Student: How does a binder grip a helical surface where a few hydrophobic side chains lie among glutamates and lysines? Covering the greasy ones risks stripping water from the charged ones. That is the problem at this site on a bacterial HEPN domain-containing protein.

The target sequence is: MKESLQSLIDKASRSLKAAERLLEERDFDFSASRSYYAMFYMAEALLFSKGLSFSKHSAVISAFYEYFVKPGIFPKELHQAFHHAFEQRQEGEYGFTRPFPEEEAQALLQKAKEFVEELKAHLVKGF

The starting binder, a nanobody, is: EVQLVESGGGLVQAGGSLRLSCVASGIIDSSDVLAWYRQPPGNERDWVATISRRRTDYADSVKGRFTVSRDNAKNTLYLQMNSLEPEDTATYYCWDLDQAIWGQGTLVTVSS

In silico complex, binder last:
Amino acid sequence: MKESLQSLIDKASRSLKAAERLLEERDFDFSASRSYYAMFYMAEALLFSKGLSFSKHSAVISAFYEYFVKPGIFPKELHQAFHHAFEQRQEGEYGFTRPFPEEEAQALLQKAKEFVEELKAHLVKGF
Amino acid sequence: EVQLVESGGGLVQAGGSLRLSCVASGIIDSSDVLAWYRQPPGNERDWVATISRRRTDYADSVKGRFTVSRDNAKNTLYLQMNSLEPEDTATYYCWDLDQAIWGQGTLVTVSS
Repeated sequence: MKESLQSLIDKASRSLKAAERLLEERDFDFSASRSYYAMFYMAEALLFSKGLSFSKHSAVISAFYEYFVKPGIFPKELHQAFHHAFEQRQEGEYGFTRPFPEEEAQALLQKAKEFVEELKAHLVKGF
Repeated sequence: EVQLVESGGGLVQAGGSLRLSCVASGIIDSSDVLAWYRQPPGNERDWVATISRRRTDYADSVKGRFTVSRDNAKNTLYLQMNSLEPEDTATYYCWDLDQAIWGQGTLVTVSS
């Protein structure tokens, strides 16, 4: 239980570091993908701390809203950023004819950093 | 491997102040979230304060009296405790979320 939670937190942190390196290397679509996964793993960690896990990405995003945004624990902007990153990941995978913009990758990374920090700060209150 | 060691606890009269320290054996600058907890005698552990890269948060019972800070050059987390009350009596622990480790604790006793 505790080891699985820490594994998800570690994956979130490592994904942020990877997104940063990819951004610096101008691999913007890969940076955006890692930014999304940072948010995804952190949301999974938070849900796991409540005894919840899901097999689908969309279920994780919906559960984050239902359990943490709808009750007012986090602002709607965090869910919007998470959902936006999910949509950008799907579009990037299907739209290889259009280069992913640098500014979009930068914005996603910044949102992912904020998302991960906010969720970590909340998670630590329940230990 | 990182280890955390708390210090600065002791006996203090109500209304007094103490500054707790938590020294890390590794580099705490790599940690996004650090926290203080306390465990009153015979009771469960309670969250006290959190410091992340962008903000600090406090339990309602300590707001305005306690201040958390970090000094990355010294690998040290601090808890400044002012206007201490007998209900603040507890063993105080620091926590590094990213390393998943606790310190051994430092006892604070506030007498009336």

Tutor: All the structures and binding outcomes here are computed predictions, not measurements. Numbering runs sequentially along each chain, not by an antibody scheme. Each round makes substitutions in the parent, the best binder so far.

Student: Is the p.Asp57Phe variant, in CDR2, predicted to be a stronger or weaker binder than the parent?

Tutor: Much weaker. Asp57 rests against target Lys125, while the variant has no reliable pose. A large ring may fit poorly there, but there are no new contacts to judge by.

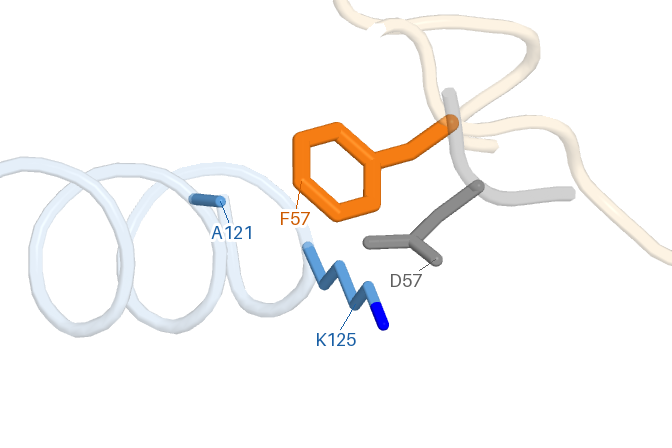
The p.Asp57Phe site, with the old side chain gray, the new one orange, and target Ala121 and Lys125 blue. These views use one predicted model apiece and draw its polar contacts as dashes; only those that persist from model to model count as bonds in the text.

Student: Say we combine p.Ser52Arg with p.Asp57Phe in CDR2. Gain, loss, or no real change in predicted binding?

Tutor: A large loss. The parent's Ser52 hydrogen-bonds to target Glu117, and the variant cannot be placed with confidence. Phe57 does that alone, so the arginine's effect is unknown.

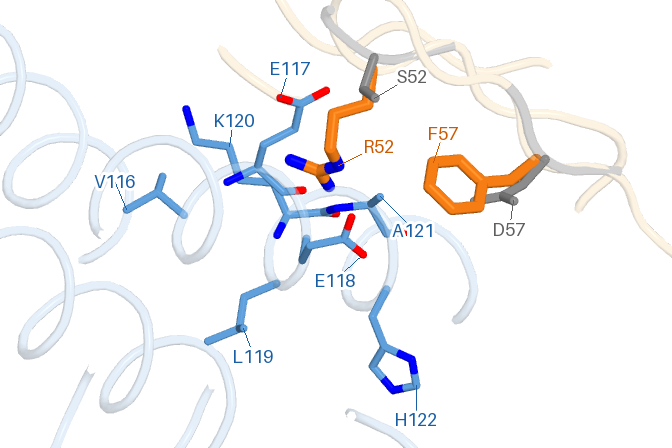
The p.Ser52Arg and p.Asp57Phe variant laid onto the parent's pose, near target Glu117 and Ala121.

Student: Is p.Trp95Tyr, in CDR3, modelled as a weaker or stronger partner for the target?

Tutor: Far stronger, it appears, and it becomes the parent. Trp95 touches target Val124 and Phe127, whereas Tyr95 keeps only Phe127. Losing a contact hardly explains the gain, but the indole may be too bulky for this hydrophobic patch.

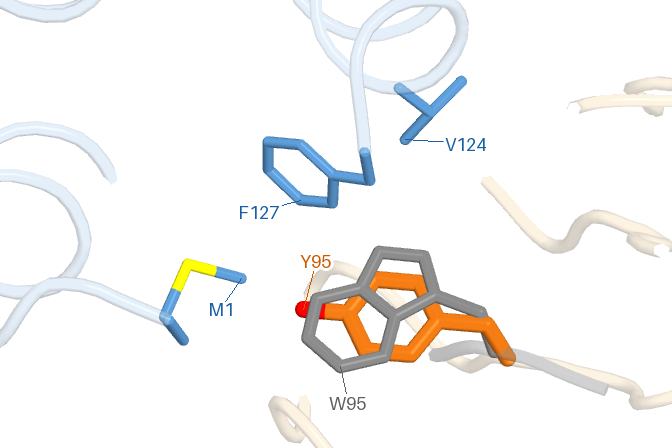
The p.Trp95Tyr site with target Met1, Val124 and Phe127.

Student: With p.Val33Leu in CDR1 and p.Asp98Tyr in CDR3, is computed binding stronger or weaker?

Tutor: Much weaker. In the parent, Val33 packs against target Lys120 and Val124, and Asp98 forms a salt bridge with that same lysine. The variant has no trustworthy pose. Lost charge or added bulk could be responsible, and neither substitution can be singled out.

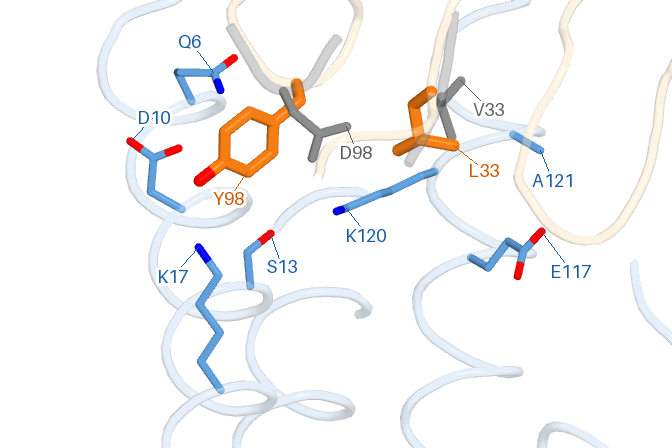
The p.Val33Leu and p.Asp98Tyr variant laid onto the parent's pose, near target Gln6 and Lys120.

Student: Say we engineer in p.Asp57Pro. Predicted gain, loss, or no real change?

Tutor: Loss. Proline still lies against target Lys125. Binder Asp98 gains packing on target Lys120, but binder Asp32 loses its salt bridge there. Proline's constrained backbone may alter how the loop sits.

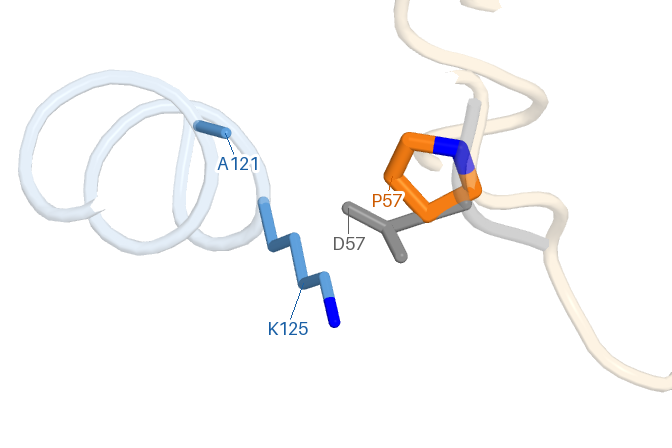
The p.Asp57Pro site with target Ala121 and Lys125.

Student: Should we expect p.Thr56Lys, in CDR2, to make a weaker or stronger partner?

Tutor: Apparently neither, so the parent stays. Neither residue makes lasting contact with the target, and the added charge finds no steady partner there.

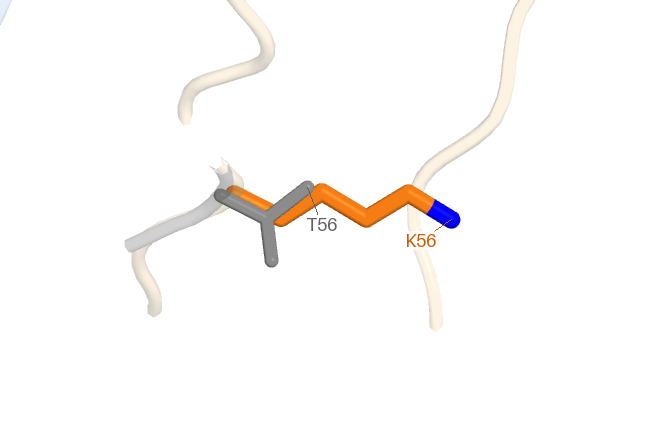
The p.Thr56Lys site, with no target residue near enough to draw.

Student: Is p.Ser52Thr predicted to bind more strongly or more weakly than the parent?

Tutor: More strongly, and it is carried forward. Threonine keeps serine's hydrogen bond and packing with target Glu117, while binder Asp57 trades packing on target Lys125 for a salt bridge. The extra methyl may steady the loop while leaving the hydroxyl available.

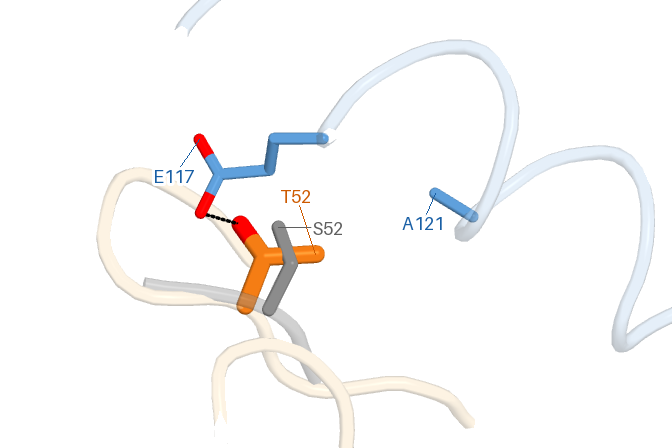
The p.Ser52Thr site with target Glu117 and Ala121.

Student: Say we introduce p.Arg53Val next door. Gain, loss, or no real change in the model?

Tutor: No real change, and it is not kept. This position hydrogen-bonds to target Glu117 through its backbone, which valine does too. Salt bridges from binder Asp32 to target Lys120 and binder Asp57 to target Lys125 disappear at no evident cost.

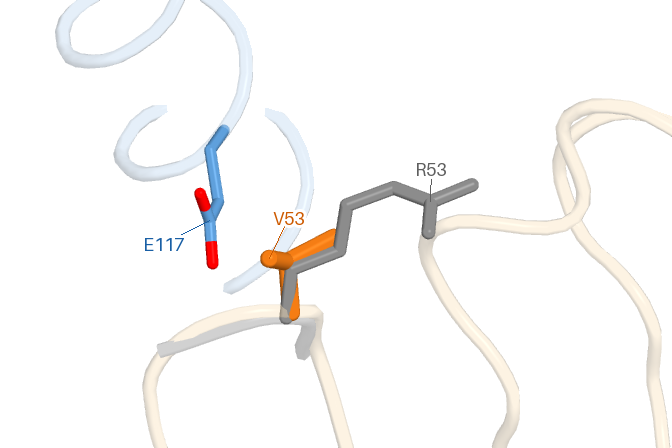
The p.Arg53Val site with target Glu117.

Student: Is p.Thr50Ile, in CDR2, a weaker or stronger partner by prediction?

Tutor: Apparently neither, so Thr50 stays. Isoleucine keeps the contact with target Val124 and also reaches target Lys125, but binder Leu97 comes away from that valine. The changes may cancel.

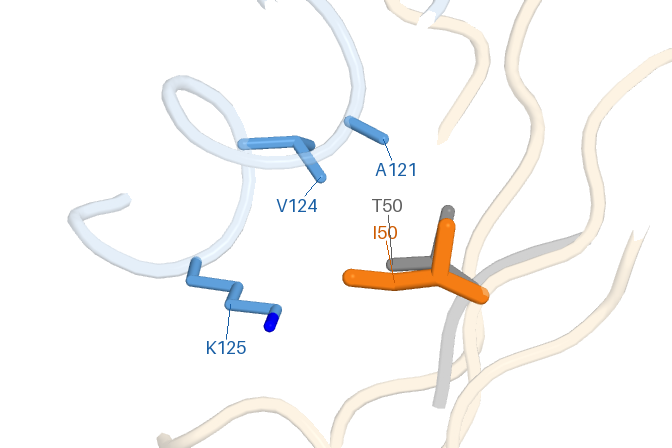
The p.Thr50Ile site with target Ala121, Val124 and Lys125.

Student: Is the p.Tyr95Leu variant computed to be a stronger or weaker binder?

Tutor: Neither, about on par with the parent, which keeps Tyr95. Both side chains lean on target Phe127, so the ring and hydroxyl seem dispensable. That fits a position needing a hydrophobic surface smaller than tryptophan's.

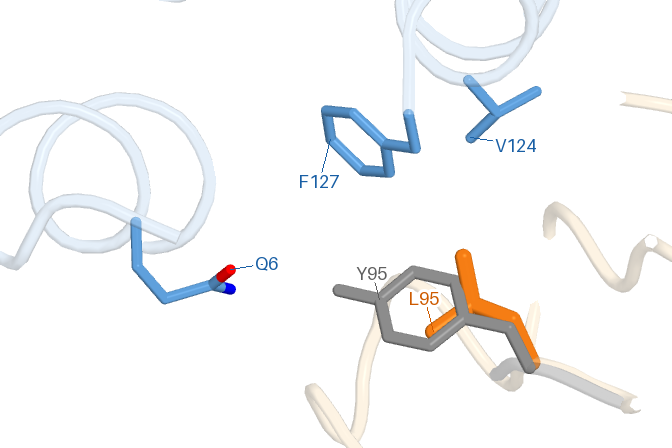
The p.Tyr95Leu site with target Gln6, Val124 and Phe127.

Student: Say we put both p.Thr50Val and p.Arg55Ile into CDR2. Predicted gain, loss, or no real change?

Tutor: Gain, and this becomes the parent. Val50 keeps threonine's contact with target Val124 and adds Ala121. Ile55 replaces arginine's salt bridge to target Glu118 with packing on target Glu117, Glu118 and Ala121. Glutamates have carbon stems, so a nonpolar side chain can lie along them and leave their charges in water.

Elsewhere, binder Asp57 regains packing on target Lys125, while binder Asp32 loses its salt bridge, and binder Val33 and Trp102 leave target Val124 and Phe127, respectively. Better cover of the alanine may explain the gain, but the credit belongs to the pair.

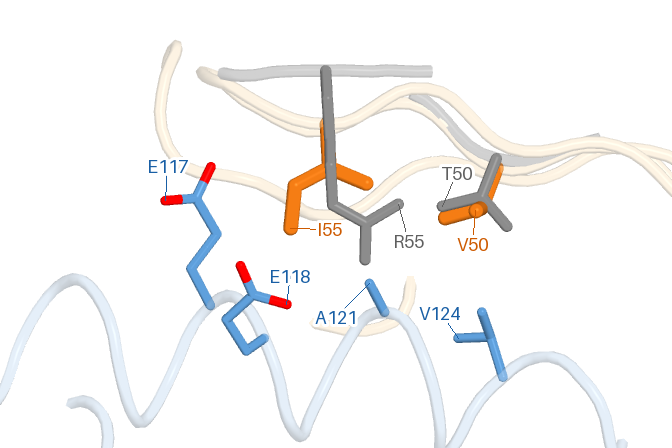
The p.Thr50Val and p.Arg55Ile sites with target Glu117, Glu118, Ala121 and Val124.

Student: Is p.Val50Phe modelled as a weaker or stronger partner?

Tutor: Far weaker, it appears. Phenylalanine keeps target Ala121 and Val124 and adds Lys125, but binder Ile55 loses its packing along the helix. Binder Asp32 and Val33 recover their earlier contacts without making up for it. The ring probably wedges part of CDR2 away.

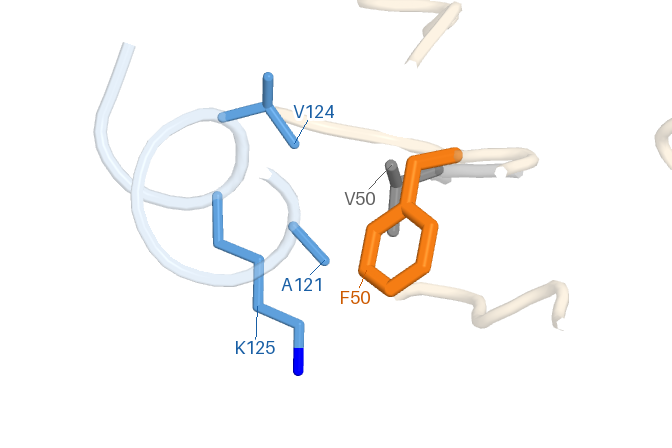
The p.Val50Phe site with target Ala121, Val124 and Lys125.

Student: Is p.Asp57Tyr expected to be a stronger or weaker binder than the parent?

Tutor: Much weaker. Tyrosine touches target Ala121 and Lys125 but gives up the salt bridge to the lysine. Again binder Ile55 loses its packing as binder Asp32 and Val33 regain their contacts. A ring at either position may displace the isoleucine.

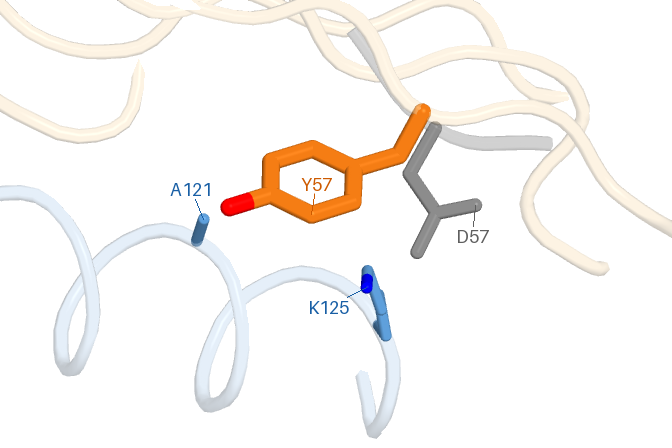
The p.Asp57Tyr site with target Ala121 and Lys125.

Student: Say we use p.Asp57Asn. Gain, loss, or no real change in computed binding?

Tutor: No real change, so Asp57 stays. Asparagine loses the salt bridge and only grazes target Lys125, while binder Trp47 picks up target Val124. This suggests that being small and polar matters more here than being charged.

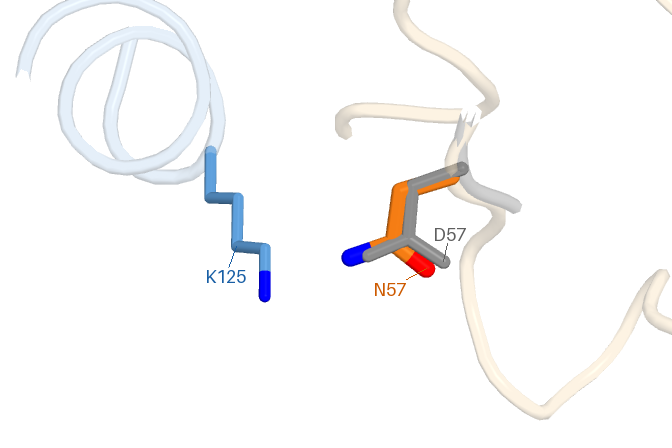
The p.Asp57Asn site with target Lys125.

Student: Is p.Thr52Val predicted to make a weaker or stronger partner?

Tutor: Weaker, it appears. Valine has nearly threonine's shape and still touches target Glu117, but lacks the hydroxyl to bond with it. Binder Arg53 and Arg54 also lose their backbone hydrogen bonds to that glutamate, and Arg54 its packing, although Arg53 gains packing and a salt bridge there. The hydroxyl seems to organize the loop around the carboxylate.

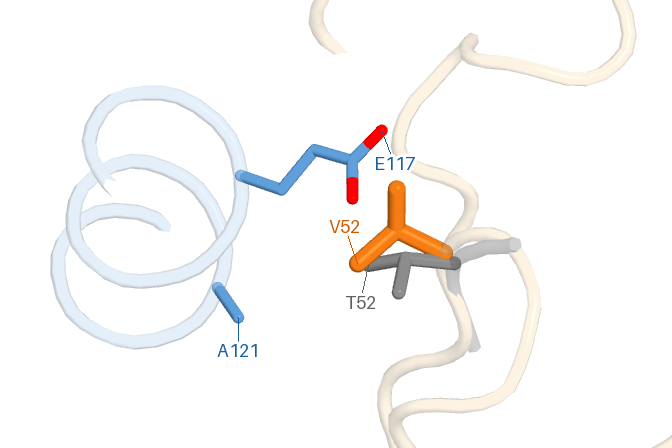
The p.Thr52Val site with target Glu117 and Ala121.

Student: Is p.Ala100Ser, in CDR3, a stronger or weaker binder in the model?

Tutor: Neither, about level, and the parent stands. Both small side chains sit against target Gln6, and the hydroxyl adds no hydrogen bond to the target.

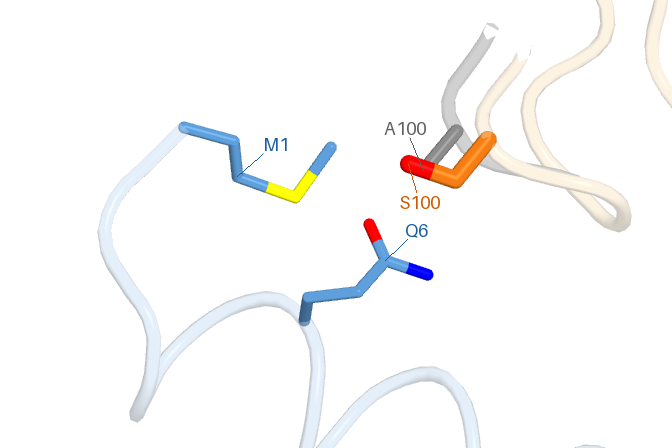
The p.Ala100Ser site with target Met1 and Gln6.

Student: Say we engineer in p.Asp57Ile. Predicted gain, loss, or no real change?

Tutor: A large loss. Isoleucine abandons target Lys125 and only brushes target Ala121. Binder Ile55 loses its packing, although binder Asp32 regains its salt bridge and binder Val33 and Tyr95 reach target Val124. A branched hydrophobe here may unseat CDR2 much as tyrosine seems to.

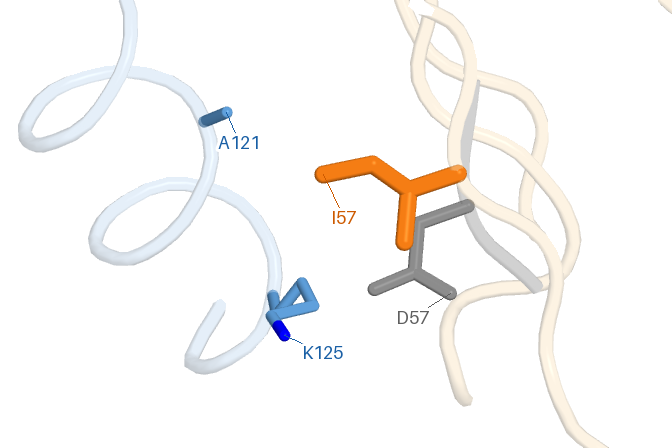
The p.Asp57Ile site with target Ala121 and Lys125.

Student: Which design comes out best overall?

Tutor: The one carrying p.Thr50Val, p.Ser52Thr, p.Arg55Ile and p.Trp95Tyr. It is predicted to bind far better than the starting nanobody, with a confidently modelled interface.

Its sequence is: EVQLVESGGGLVQAGGSLRLSCVASGIIDSSDVLAWYRQPPGNERDWVAVITRRITDYADSVKGRFTVSRDNAKNTLYLQMNSLEPEDTATYYCYDLDQAIWGQGTLVTVSS

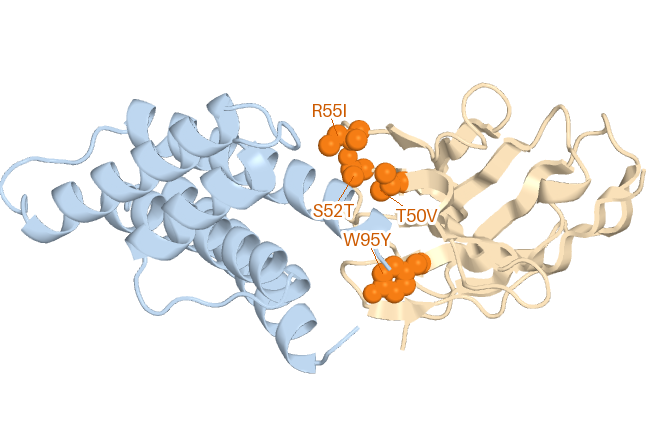
The final complex, with the target pale blue, the binder pale orange, and side chains that differ from the start as orange spheres.

Student: So what does this target want from a binder?

Tutor: The predictions favor modest hydrophobes over target Ala121, Val124 and Phe127: binder Val50 and Ile55 as a pair, and tyrosine or leucine at 95. For target Glu117, they favor a hydroxyl at binder position 52, preferably threonine's, alongside backbone hydrogen bonds from 53 and 54. Beside target Lys125, position 57 does best with aspartate or asparagine.

The modelled interface also uses binder Tyr37, Trp47 and Leu97, which go untested, and binder Val33 and Asp98 against target Lys120. Binder positions 53, 56 and 100 tolerate the substitutions tried.

The predictions disfavor tryptophan at 95, phenylalanine at 50, valine at 52, Leu33 combined with Tyr98, and aromatics, isoleucine or proline at 57. They favor side chains that fill their own space and leave their neighbors' contacts intact.